# Mutations in an antibody Fv against a DUF4873 protein

An arginine on one strand of the DUF4873 domain-containing protein from Actinomycetes bacterium stands out in this site: the starting antibody Fv surrounds it with acidic, aromatic and aliphatic side chains from all three heavy-chain CDRs.

Target sequence: MSSYVGPAQLVLPDHTCEVEVNLHEFVDLTDALQSHWRGVVMNASFEPAEVVEVHIRIPGRGEAPASLAARRLVGNGLPPFRAS

Starting design: VH: QVQLPESGPRLVKPSETLSLTCSVSGESISNVDYFWTWIRQHPGKGLEWIGNIYFPRYTYYSPSLKTRLTISIDTSKNQFYLRLNSATAADTAVYYCARVHDYFLSIYDGEDASVVWGQGTTVTVSS VL: DIVMTQSPLSLPVTPGEPASISCRSSQSLLLSPDSNMLDWYLQKPGQSPQLLIYLASKRASGVPDRFSGSGSGTYFTLKISRVEAEDVGVYYCMQSLQSPPTFGQGTKVEIK

Predicted structure:
């Protein structure tokens, strides 16, 4: 599965939000540890001011660190819907 | 108006490092909406994606080039760079920089996508 | 890598007539049920490439409505409803679903 659309928990420095996300994996076939993923938070508005370091938690699957800017999420390595 | 002139040496000797600069004018390179991209075109051939840098620090590299390739950004100069080590004749090409809009924003916000290209610079790798 | 195959590779045209270029991918380009990560570019003689169509069917700003894109999954078409002299050049399809993004071989459109 190279993508995920559905519910997630957005773990911010001081609280956690329930959100809907659309995430997509960019696989590096030569080095799986260099894979990247990105996506959007669909049902929330965030002020586009600063990059915030967060975690994205997918119910029943996994969690991964990410950078959040406005509604955009970017992460290195395995996406939270593939994290072991 | 956004412009992306490429600059750097036109002739590179084999085994040396190919280095190019893309100078961005008309907007800030710190914009989170764009992939700052390098693409090349070999003589008489089509286009080949090299890699990009996505603000603030995420880089993607072509698998065939990644062991020799570095793309970096200097926000204070509003520039981004291509460095390709151990050049060979196969690296002879016209090199373009480009500003590529993130299509996820078009899918969810209805924003128009755009790509702005530099004019291209010819680099020859020859002894 | 996803291989992009264009047809034809050379397309002589008469101004005022329609033209069609196809692009086939070795894998599906669907990001979601309604979104295909497929772009069309035109490189006019002596110029840098320019974006024509993105997400398979959306025209980039400033692109005339005689250009249209269609298709889904692994097969895509660019159509020019009435070719004009300024439409000559090399047309490329490109996928941006998987890294690395890859281009088709190009289709050279020229006046016959």
């Amino acid at each position: 599965m190279s993508s995920y659309v559905g519910p997630a928990q957005l773990v911010l420095p001081d609280h956690t939000c329930e959100v809907e996300v659309n995430l997509h994996e960019f696989v590096d076939l030569t080095d799986a540890l260099q894979s990247h993923w990105r996506g959007v938070v669909m049902n929330a508005s965030f002020e586009p001011a600063e990059v915030v370091e967060v975690h994205i938690r997918i119910p029943g699957r996994g969690e991964a660190p990410a950078s959040l800017a406005a509604r955009r999420l970017v992460g290195n390595g395995l996406p939270p819907f593939r994290a072991s | 108006q956004v412009q992306l002139p490429e600059s750097g040496p036109r002739l590179v000797k084999p085994s040396e490092t190919l280095s190019l600069t893309c100078s961005v004018s008309g907007e800030s390179i710190s914009n989170v909406d764009y992939f700052w991209t390098w693409i090349r075109q070999h003589p008489g051939k089509g286009l080949e994606w090299i890699g990009n840098i996505y603000f603030p620090r995420y880089t993607y590299y072509s698998p065939s080039l990644k062991t020799r390739l570095t793309i970096s950004i200097d926000t204070s100069k509003n520039q981004f760079y291509l460095r390709l080590n151990s050049a060979t004749a196969a690296d002879t090409a016209v090199y373009y920089c480009a500003r590529v809009h993130d299509y996820f924003l078009s899918i969810y916000d209805g924003e128009d996508a755009s790509v702005v290209w530099g004019q291209g610079t010819t680099v020859t790798v020859s002894s | 890598d996803i291989v992009m195959t264009q047809s034809p590779l050379s397309l002589p045209v008469t101004p005022g007539e329609p033209a069609s270029i196809s692009c086939r991918s070795s894998q599906s380009l669907l990001l979601s049920p309604d979104s295909n990560m497929l772009d069309w570019y035109l490189q006019k003689p002596g110029q840098s490439p320019q974006l024509l169509i993105y997400l398979a069917s959306k025209r980039a700003s400033g692109v005339p409505d005689r250009f249209s894109g269609s298709g889904s999954g692994t097969y895509f078409t660019l159509k020019i409803s009435r070719v004009e002299a300024e439409d000559v050049g090399v047309y490329y399809c490109m996928q941006s679903l998987q890294s690395p993004p890859t281009f088709g071989q190009g289709t050279k459109v020229e006046i016959k």

Structures of the complex are predictions, and every effect on binding is computed from them rather than measured. Numbering is sequential along each chain, and "heavy" and "light" mark the antibody's residues.

The arginine is target Arg72, which initially forms salt bridges with heavy Asp33 and Asp102.

## Heavy Ser30 to Asn, light Gln98 to Phe

Neither heavy Ser30 in CDR-H1 nor light Gln98 in CDR-L3 touches the target consistently. With both mutations, the design is predicted to bind better and becomes the running best.

Heavy Asn30 makes no lasting contact, while light Phe98 lies against target Met1, Val27 and Leu29. Covering this hydrophobic patch is the likelier cause, although the mutations came together.

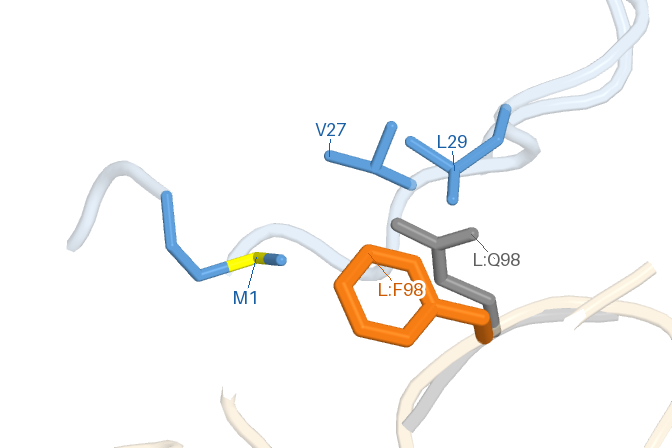
Light Gln98 to Phe by target Met1, Val27 and Leu29, with the old binder overlaid on the new pose, the old side chain gray, the new orange and the target blue. Dashes in these pictures mark polar contacts in a single prediction; the text goes by what most predictions agree on, which may be fewer bonds.

## Heavy Tyr108 to Val

Heavy Tyr108 in CDR-H3 rests on target Val40 and Met42. With valine the modelled interface improves, and the mutation is carried forward.

Valine keeps the contact with target Val40, and light Leu31 gains a backbone hydrogen bond to target His24. The smaller side chain may let neighboring loops settle more comfortably.

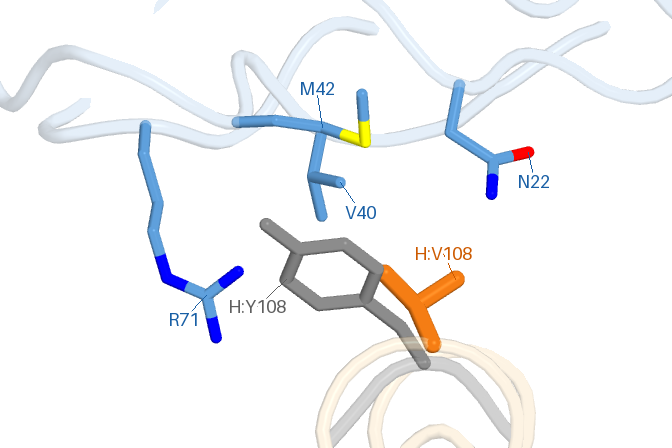
Heavy Tyr108 to Val among target Asn22, Val40, Met42 and Arg71.

## Light Ser99 to Val

Light Ser99 in CDR-L3 touches target Asp28 and forms backbone hydrogen bonds with target Val27 and Leu29. Predicted binding is essentially unchanged by valine, so serine stays.

Valine adds packing against target Val27 but loses the bond to Leu29, perhaps an even trade.

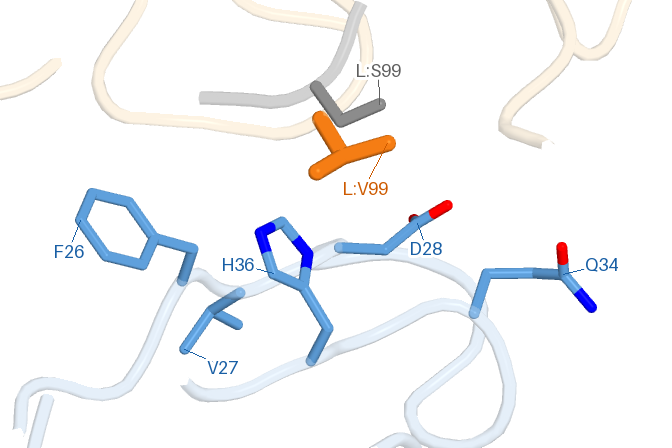
Light Ser99 to Val beside target Phe26, Val27 and Asp28.

## Heavy Phe55 to Leu, heavy Leu105 to Phe, light Ser99 to Asn

Heavy Phe55 in CDR-H2 nestles among target Val51, Ser67, Leu68, Ala69, Arg72 and Val74. Heavy Leu105 touches target Arg72, and light Ser99 follows target Val27 to Leu29. The variant is predicted to bind worse and is dropped.

Heavy Leu55 holds none of the ring's contacts. That loss plausibly outweighs heavy Phe105 reaching target Val40 and light Asn99 hydrogen bonding to target Asp28.

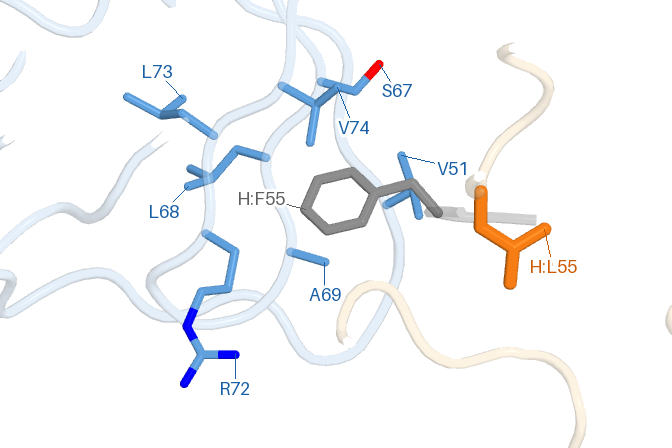
Heavy Phe55 to Leu among target Val51, Ala69, Arg72 and Val74.

## Heavy Tyr54 to Gln, light Phe98 to Ala

Heavy Tyr54 in CDR-H2 lies against target Arg38 and Val74 and hydrogen bonds to Arg72, while light Phe98 covers target Met1 and Leu29. Predicted binding is greatly reduced, and neither mutation is kept.

Glutamine retains only target Val74 and alanine only target Leu29, and neighboring heavy Phe55 loses some packing. Removing either ring could explain the decline.

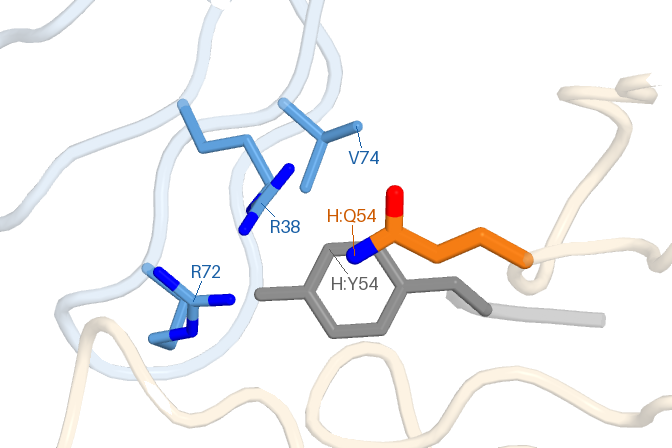
Heavy Tyr54 to Gln with target Arg38, Arg72 and Val74.

## Heavy Pro56 to Gly

Heavy Pro56 in CDR-H2 only grazes target Val51. Glycine is predicted to strengthen binding and joins the running best.

Glycine itself makes no stable contact, but heavy Arg57 now reaches target Val51, heavy Phe104 meets target Phe26, and heavy Glu111 pairs with target Arg72. Some hydrogen bonds to target Arg72 and Val74 disappear. A more flexible backbone may allow a better overall fit.

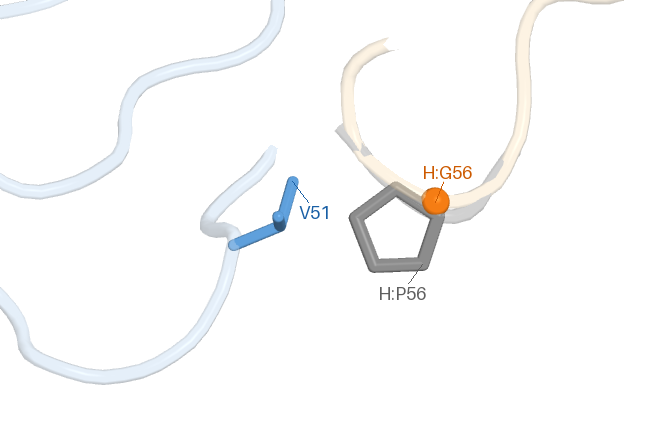
Heavy Pro56 to Gly near target Val51.

## Light Ser99 to Val, with heavy Gly56 present

Light Ser99 now hydrogen bonds to target Asp28 as well as to the backbone of Val27 and Leu29. Valine again leaves predicted binding about the same and is not adopted.

Of these bonds, only the one to target Val27 survives. Added packing on that residue may compensate.

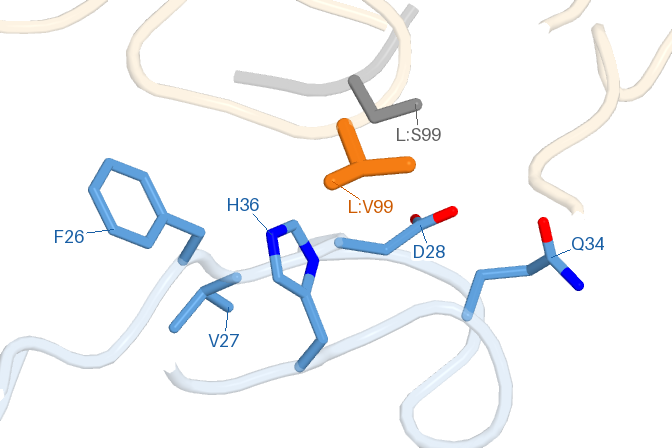
Light Ser99 to Val alongside target Phe26, Val27 and Asp28.

## Heavy Phe55 to Met, Tyr58 to Phe and Asp102 to Gln

Heavy Phe55 fills its largely hydrophobic patch. Heavy Tyr58 in CDR-H2 hydrogen bonds to target Ser67 and lies across Ser67, Val74 and Asn76. Heavy Asp102 in CDR-H3 forms a salt bridge with target Arg38. This variant is expected to be a much weaker binder and is set aside.

Methionine reaches only target Val51, Arg72 and Val74. Phenylalanine lacks the hydroxyl for target Ser67, and neutral glutamine touches target Arg38 without pairing its charge. Each conservative swap removes something, and their shares cannot be separated.

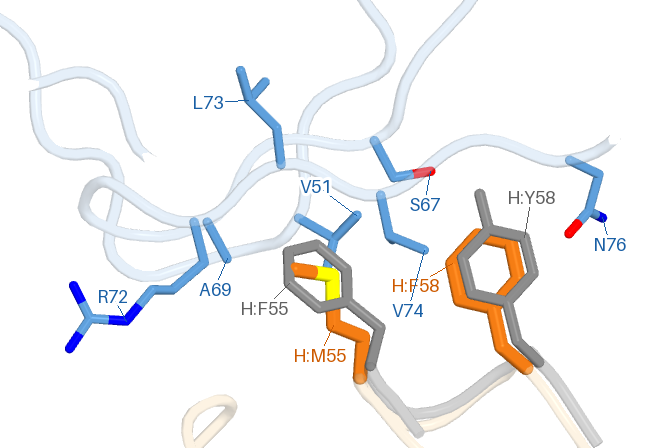
Heavy Phe55 to Met and Tyr58 to Phe with target Val51, Ser67, Arg72 and Val74.

## Heavy Tyr58 to Arg and Phe104 to Asn

Heavy Tyr58 spans target Ser67, Val74 and Asn76, and heavy Phe104 in CDR-H3 covers target Asn22, His24, Phe26 and Gly39. The modelled interface deteriorates sharply, so the running best stands.

Arginine hydrogen bonds to target Ser67 and Asn76, while asparagine only skims the surface. Polar bonds apparently cannot make up for the lost aromatic packing.

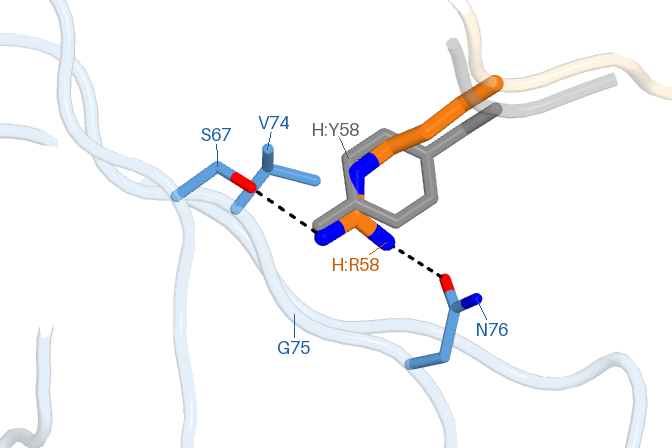
Heavy Tyr58 to Arg by target Ser67, Val74, Gly75 and Asn76.

## Light Met37 to Leu

Light Met37 in CDR-L1 just brushes target Phe26. Predicted binding holds level with leucine, which is not kept.

Leucine has no consistent target contact, suggesting that methionine's faint one matters little.

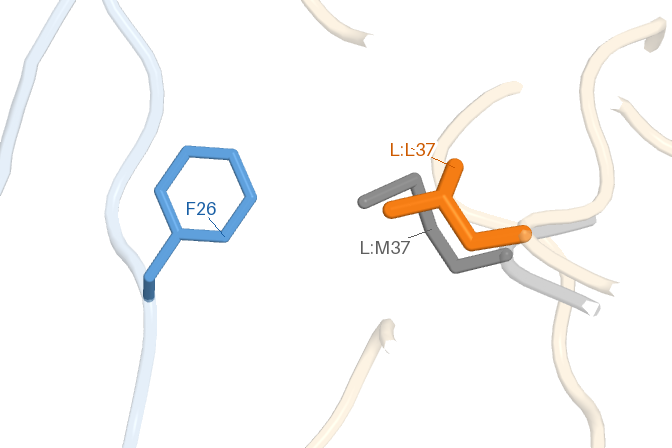
Light Met37 to Leu near target Phe26.

## Heavy Tyr54 to Gly and Tyr60 to Ser

In CDR-H2, heavy Tyr54 contacts target Arg38 and Val74, and heavy Tyr60 rests on target His36. The pair of mutations is predicted to weaken binding and is discarded.

Glycine loses touch with the target, serine scarcely reaches target Gln34, and heavy Phe55 slips off target Val51 and Leu68. Such small residues probably leave this surface poorly covered.

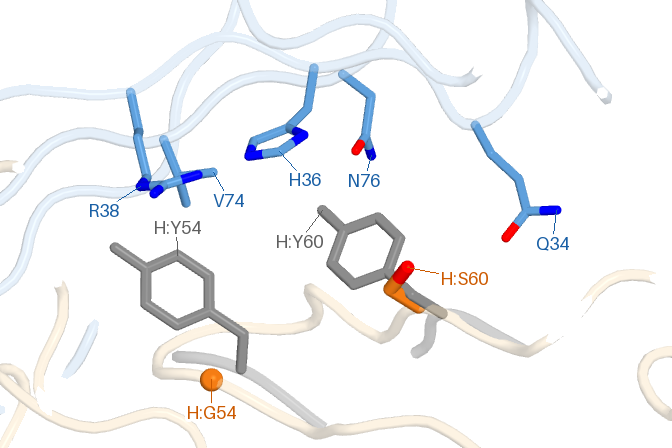
Heavy Tyr60 to Ser and Tyr54 to Gly with target Gln34, His36, Arg38 and Val74.

## Heavy Tyr103 to Pro, heavy Ile107 to Val, light Ser99 to Val

Heavy Tyr103 and Ile107 in CDR-H3 have no persistent target contacts, while light Ser99 bonds along target Val27 to Leu29. Predicted binding is improved, and all three mutations enter the running best.

The new heavy residues also stay off the target. Light Val99 lies against target Phe26, Val27 and Asp28, and heavy Phe104 trades target Asn22 for Arg38. Since light Val99 alone was neutral, a change in CDR-H3 shape or stiffness may be responsible, though the contacts do not establish this.

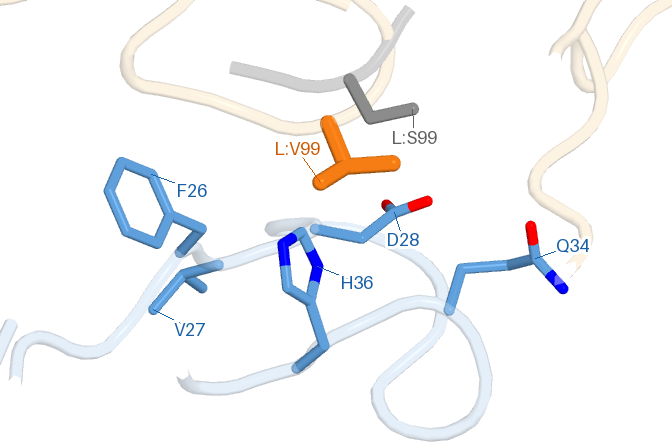
Light Ser99 to Val next to target Phe26, Val27 and Asp28.

## Heavy Tyr60 to Leu

Heavy Tyr60 now hydrogen bonds to target Asn76 besides resting on His36. The leucine variant is predicted to bind worse, so tyrosine remains.

Leucine still touches target His36 but cannot make the hydrogen bond, and heavy Phe35 and Tyr54 leave target Arg38. Hydrophobic bulk alone seems insufficient here.

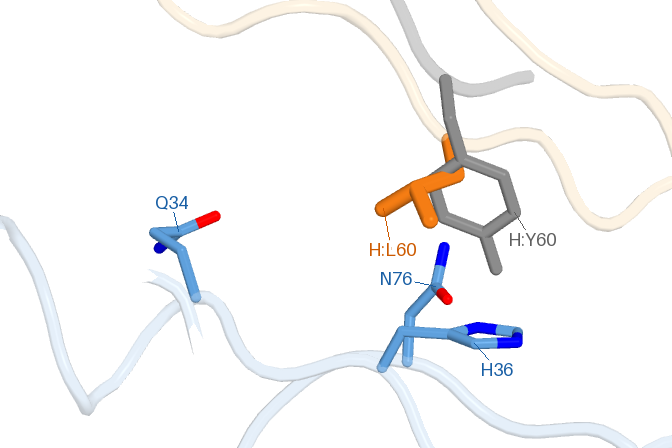
Heavy Tyr60 to Leu with target Gln34, His36 and Asn76.

## Heavy Asn30 to Val

Heavy Asn30 makes only glancing contact with target Glu50. Valine makes no appreciable difference to predicted binding and is not retained.

It has no regular partner on the target. This tolerance fits the idea that light Phe98 drove the first variant's gain.

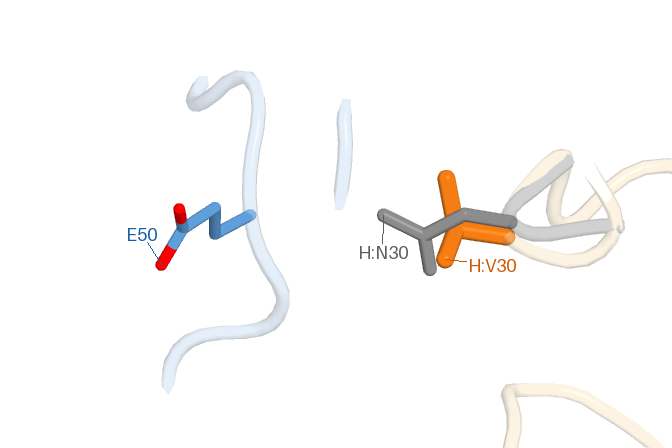
Heavy Asn30 to Val near target Glu50.

## Heavy Tyr54 to Glu, heavy Asp109 to Asn, light Ser96 to Pro

Heavy Tyr54 lies on target Arg38 and Val74, heavy Asp109 in CDR-H3 pairs with target Arg71 and Arg72, and light Ser96 in CDR-L3 grazes target Phe26. The variant is predicted to bind far worse and is dropped.

Heavy Glu54 forms salt bridges with target Arg38 and Arg72. However, heavy Asn109 loses the aspartate's bridges, heavy Asp33 and Glu111 release target Arg72, and light Pro96 makes no lasting contact. The new acid may merely displace existing partners at the cost of a ring, and proline may also strain its loop.

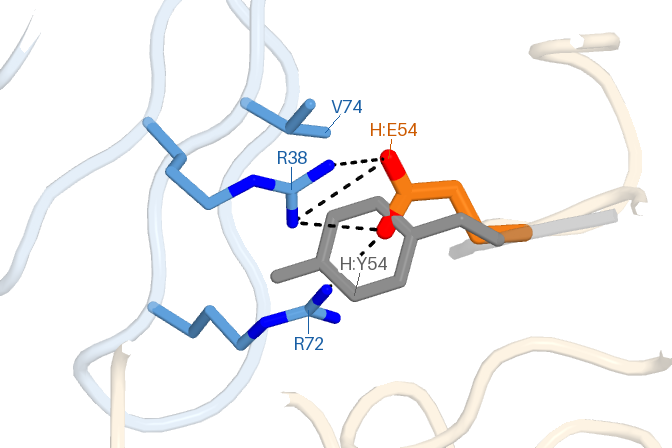
Heavy Tyr54 to Glu among target Arg38, Arg72 and Val74.

## Light Val99 to Ser

Light Val99 touches target Phe26, Val27 and Asp28. Restoring serine leaves predicted binding much as it was, and the running best keeps valine.

The backbone bond to target Val27 persists, as with every residue tried here. The earlier three-mutation gain therefore probably comes from heavy Pro103, heavy Val107 or both.

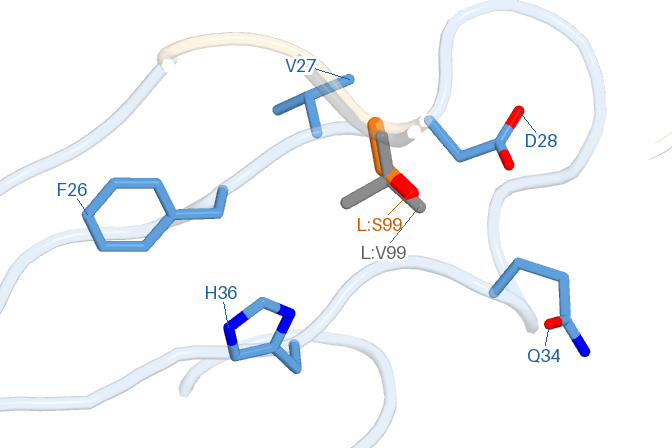
Light Val99 to Ser beside target Phe26, Val27 and Asp28.

## Heavy Tyr58 to Thr, heavy Leu105 to Phe, light Leu97 to Met

Heavy Tyr58 covers target Ser67, Val74 and Asn76, heavy Leu105 touches target Arg72, and light Leu97 in CDR-L3 meets target Met1 and Phe26. Predicted binding is severely reduced, and none of the mutations is kept.

The antibody shifts on the target: heavy Thr58 and Phe105 are disengaged, and light Met97 lands on target Ala69. Losing heavy Tyr58 is a plausible cause, since every variant replacing it fares much worse, though always alongside other mutations.

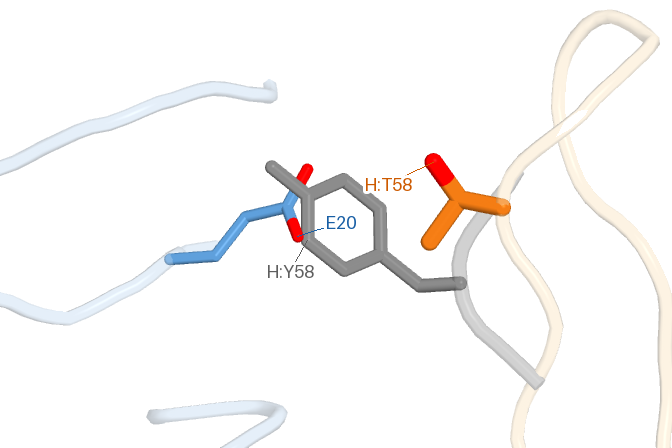
Heavy Tyr58 to Thr with target Glu20, the old binder overlaid on the new pose.

## Heavy Thr59 to Val

Heavy Thr59 in CDR-H2 hardly reaches target Gln34. The modelled interface is about as good with valine, and threonine stays.

Valine makes no sustained contact. Heavy Tyr58 gains a hydrogen bond to the backbone of target Val74, apparently with little effect.

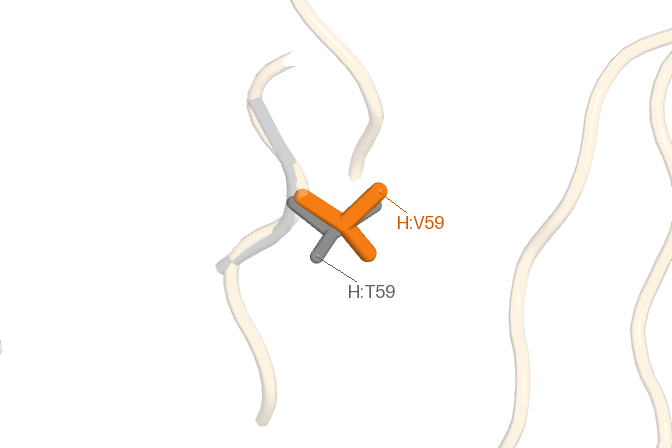
Heavy Thr59 to Val, with no target residue near enough to draw.

## The resulting design

The best design overall is the variant that introduced heavy Tyr103 to Pro, heavy Ile107 to Val and light Ser99 to Val. It also carries heavy Ser30 to Asn, Pro56 to Gly and Tyr108 to Val, plus light Gln98 to Phe. It is predicted to bind far better than the start, with a confidently modelled interface.

Final sequence: VH: QVQLPESGPRLVKPSETLSLTCSVSGESINNVDYFWTWIRQHPGKGLEWIGNIYFGRYTYYSPSLKTRLTISIDTSKNQFYLRLNSATAADTAVYYCARVHDPFLSVVDGEDASVVWGQGTTVTVSS VL: DIVMTQSPLSLPVTPGEPASISCRSSQSLLLSPDSNMLDWYLQKPGQSPQLLIYLASKRASGVPDRFSGSGSGTYFTLKISRVEAEDVGVYYCMQSLFVPPTFGQGTKVEIK

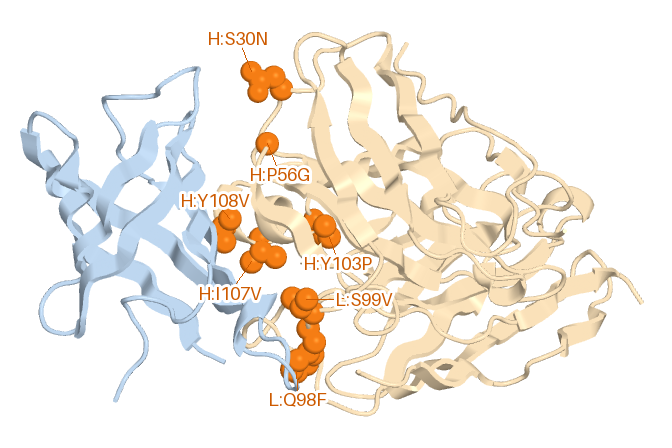
The final complex, with the target pale blue, the binder pale orange and side chains that differ from the start as orange spheres.

## What this target wants from a binder

The predictions favor aromatic rings across the target's strands: heavy Tyr54 on target Arg38 and Val74, heavy Phe55 among target Val51, Ala69 and Val74, and heavy Phe104 on target His24 and Phe26. Heavy Tyr58 and Tyr60 add hydrogen bonds to target Ser67 and Asn76, respectively. Of these rings, only heavy Tyr60 was tested alone.

They also favor acidic partners for the arginines: heavy Asp33, Asp109 and Glu111 around target Arg72, and heavy Asp102 at target Arg38. A large hydrophobic residue at light 98 appears to suit target Met1 and Leu29, while light 99 seems to work through its backbone. Glycine at heavy 56 and valine at heavy 108 each improve predicted binding, as heavy Pro103 and Val107 probably do as a pair.

The models argue against shrinking the central rings, trading them for charges or neutralizing those acids. The peripheral swaps tried at heavy 30, heavy 59 and light 37 offer no predicted gain on their own.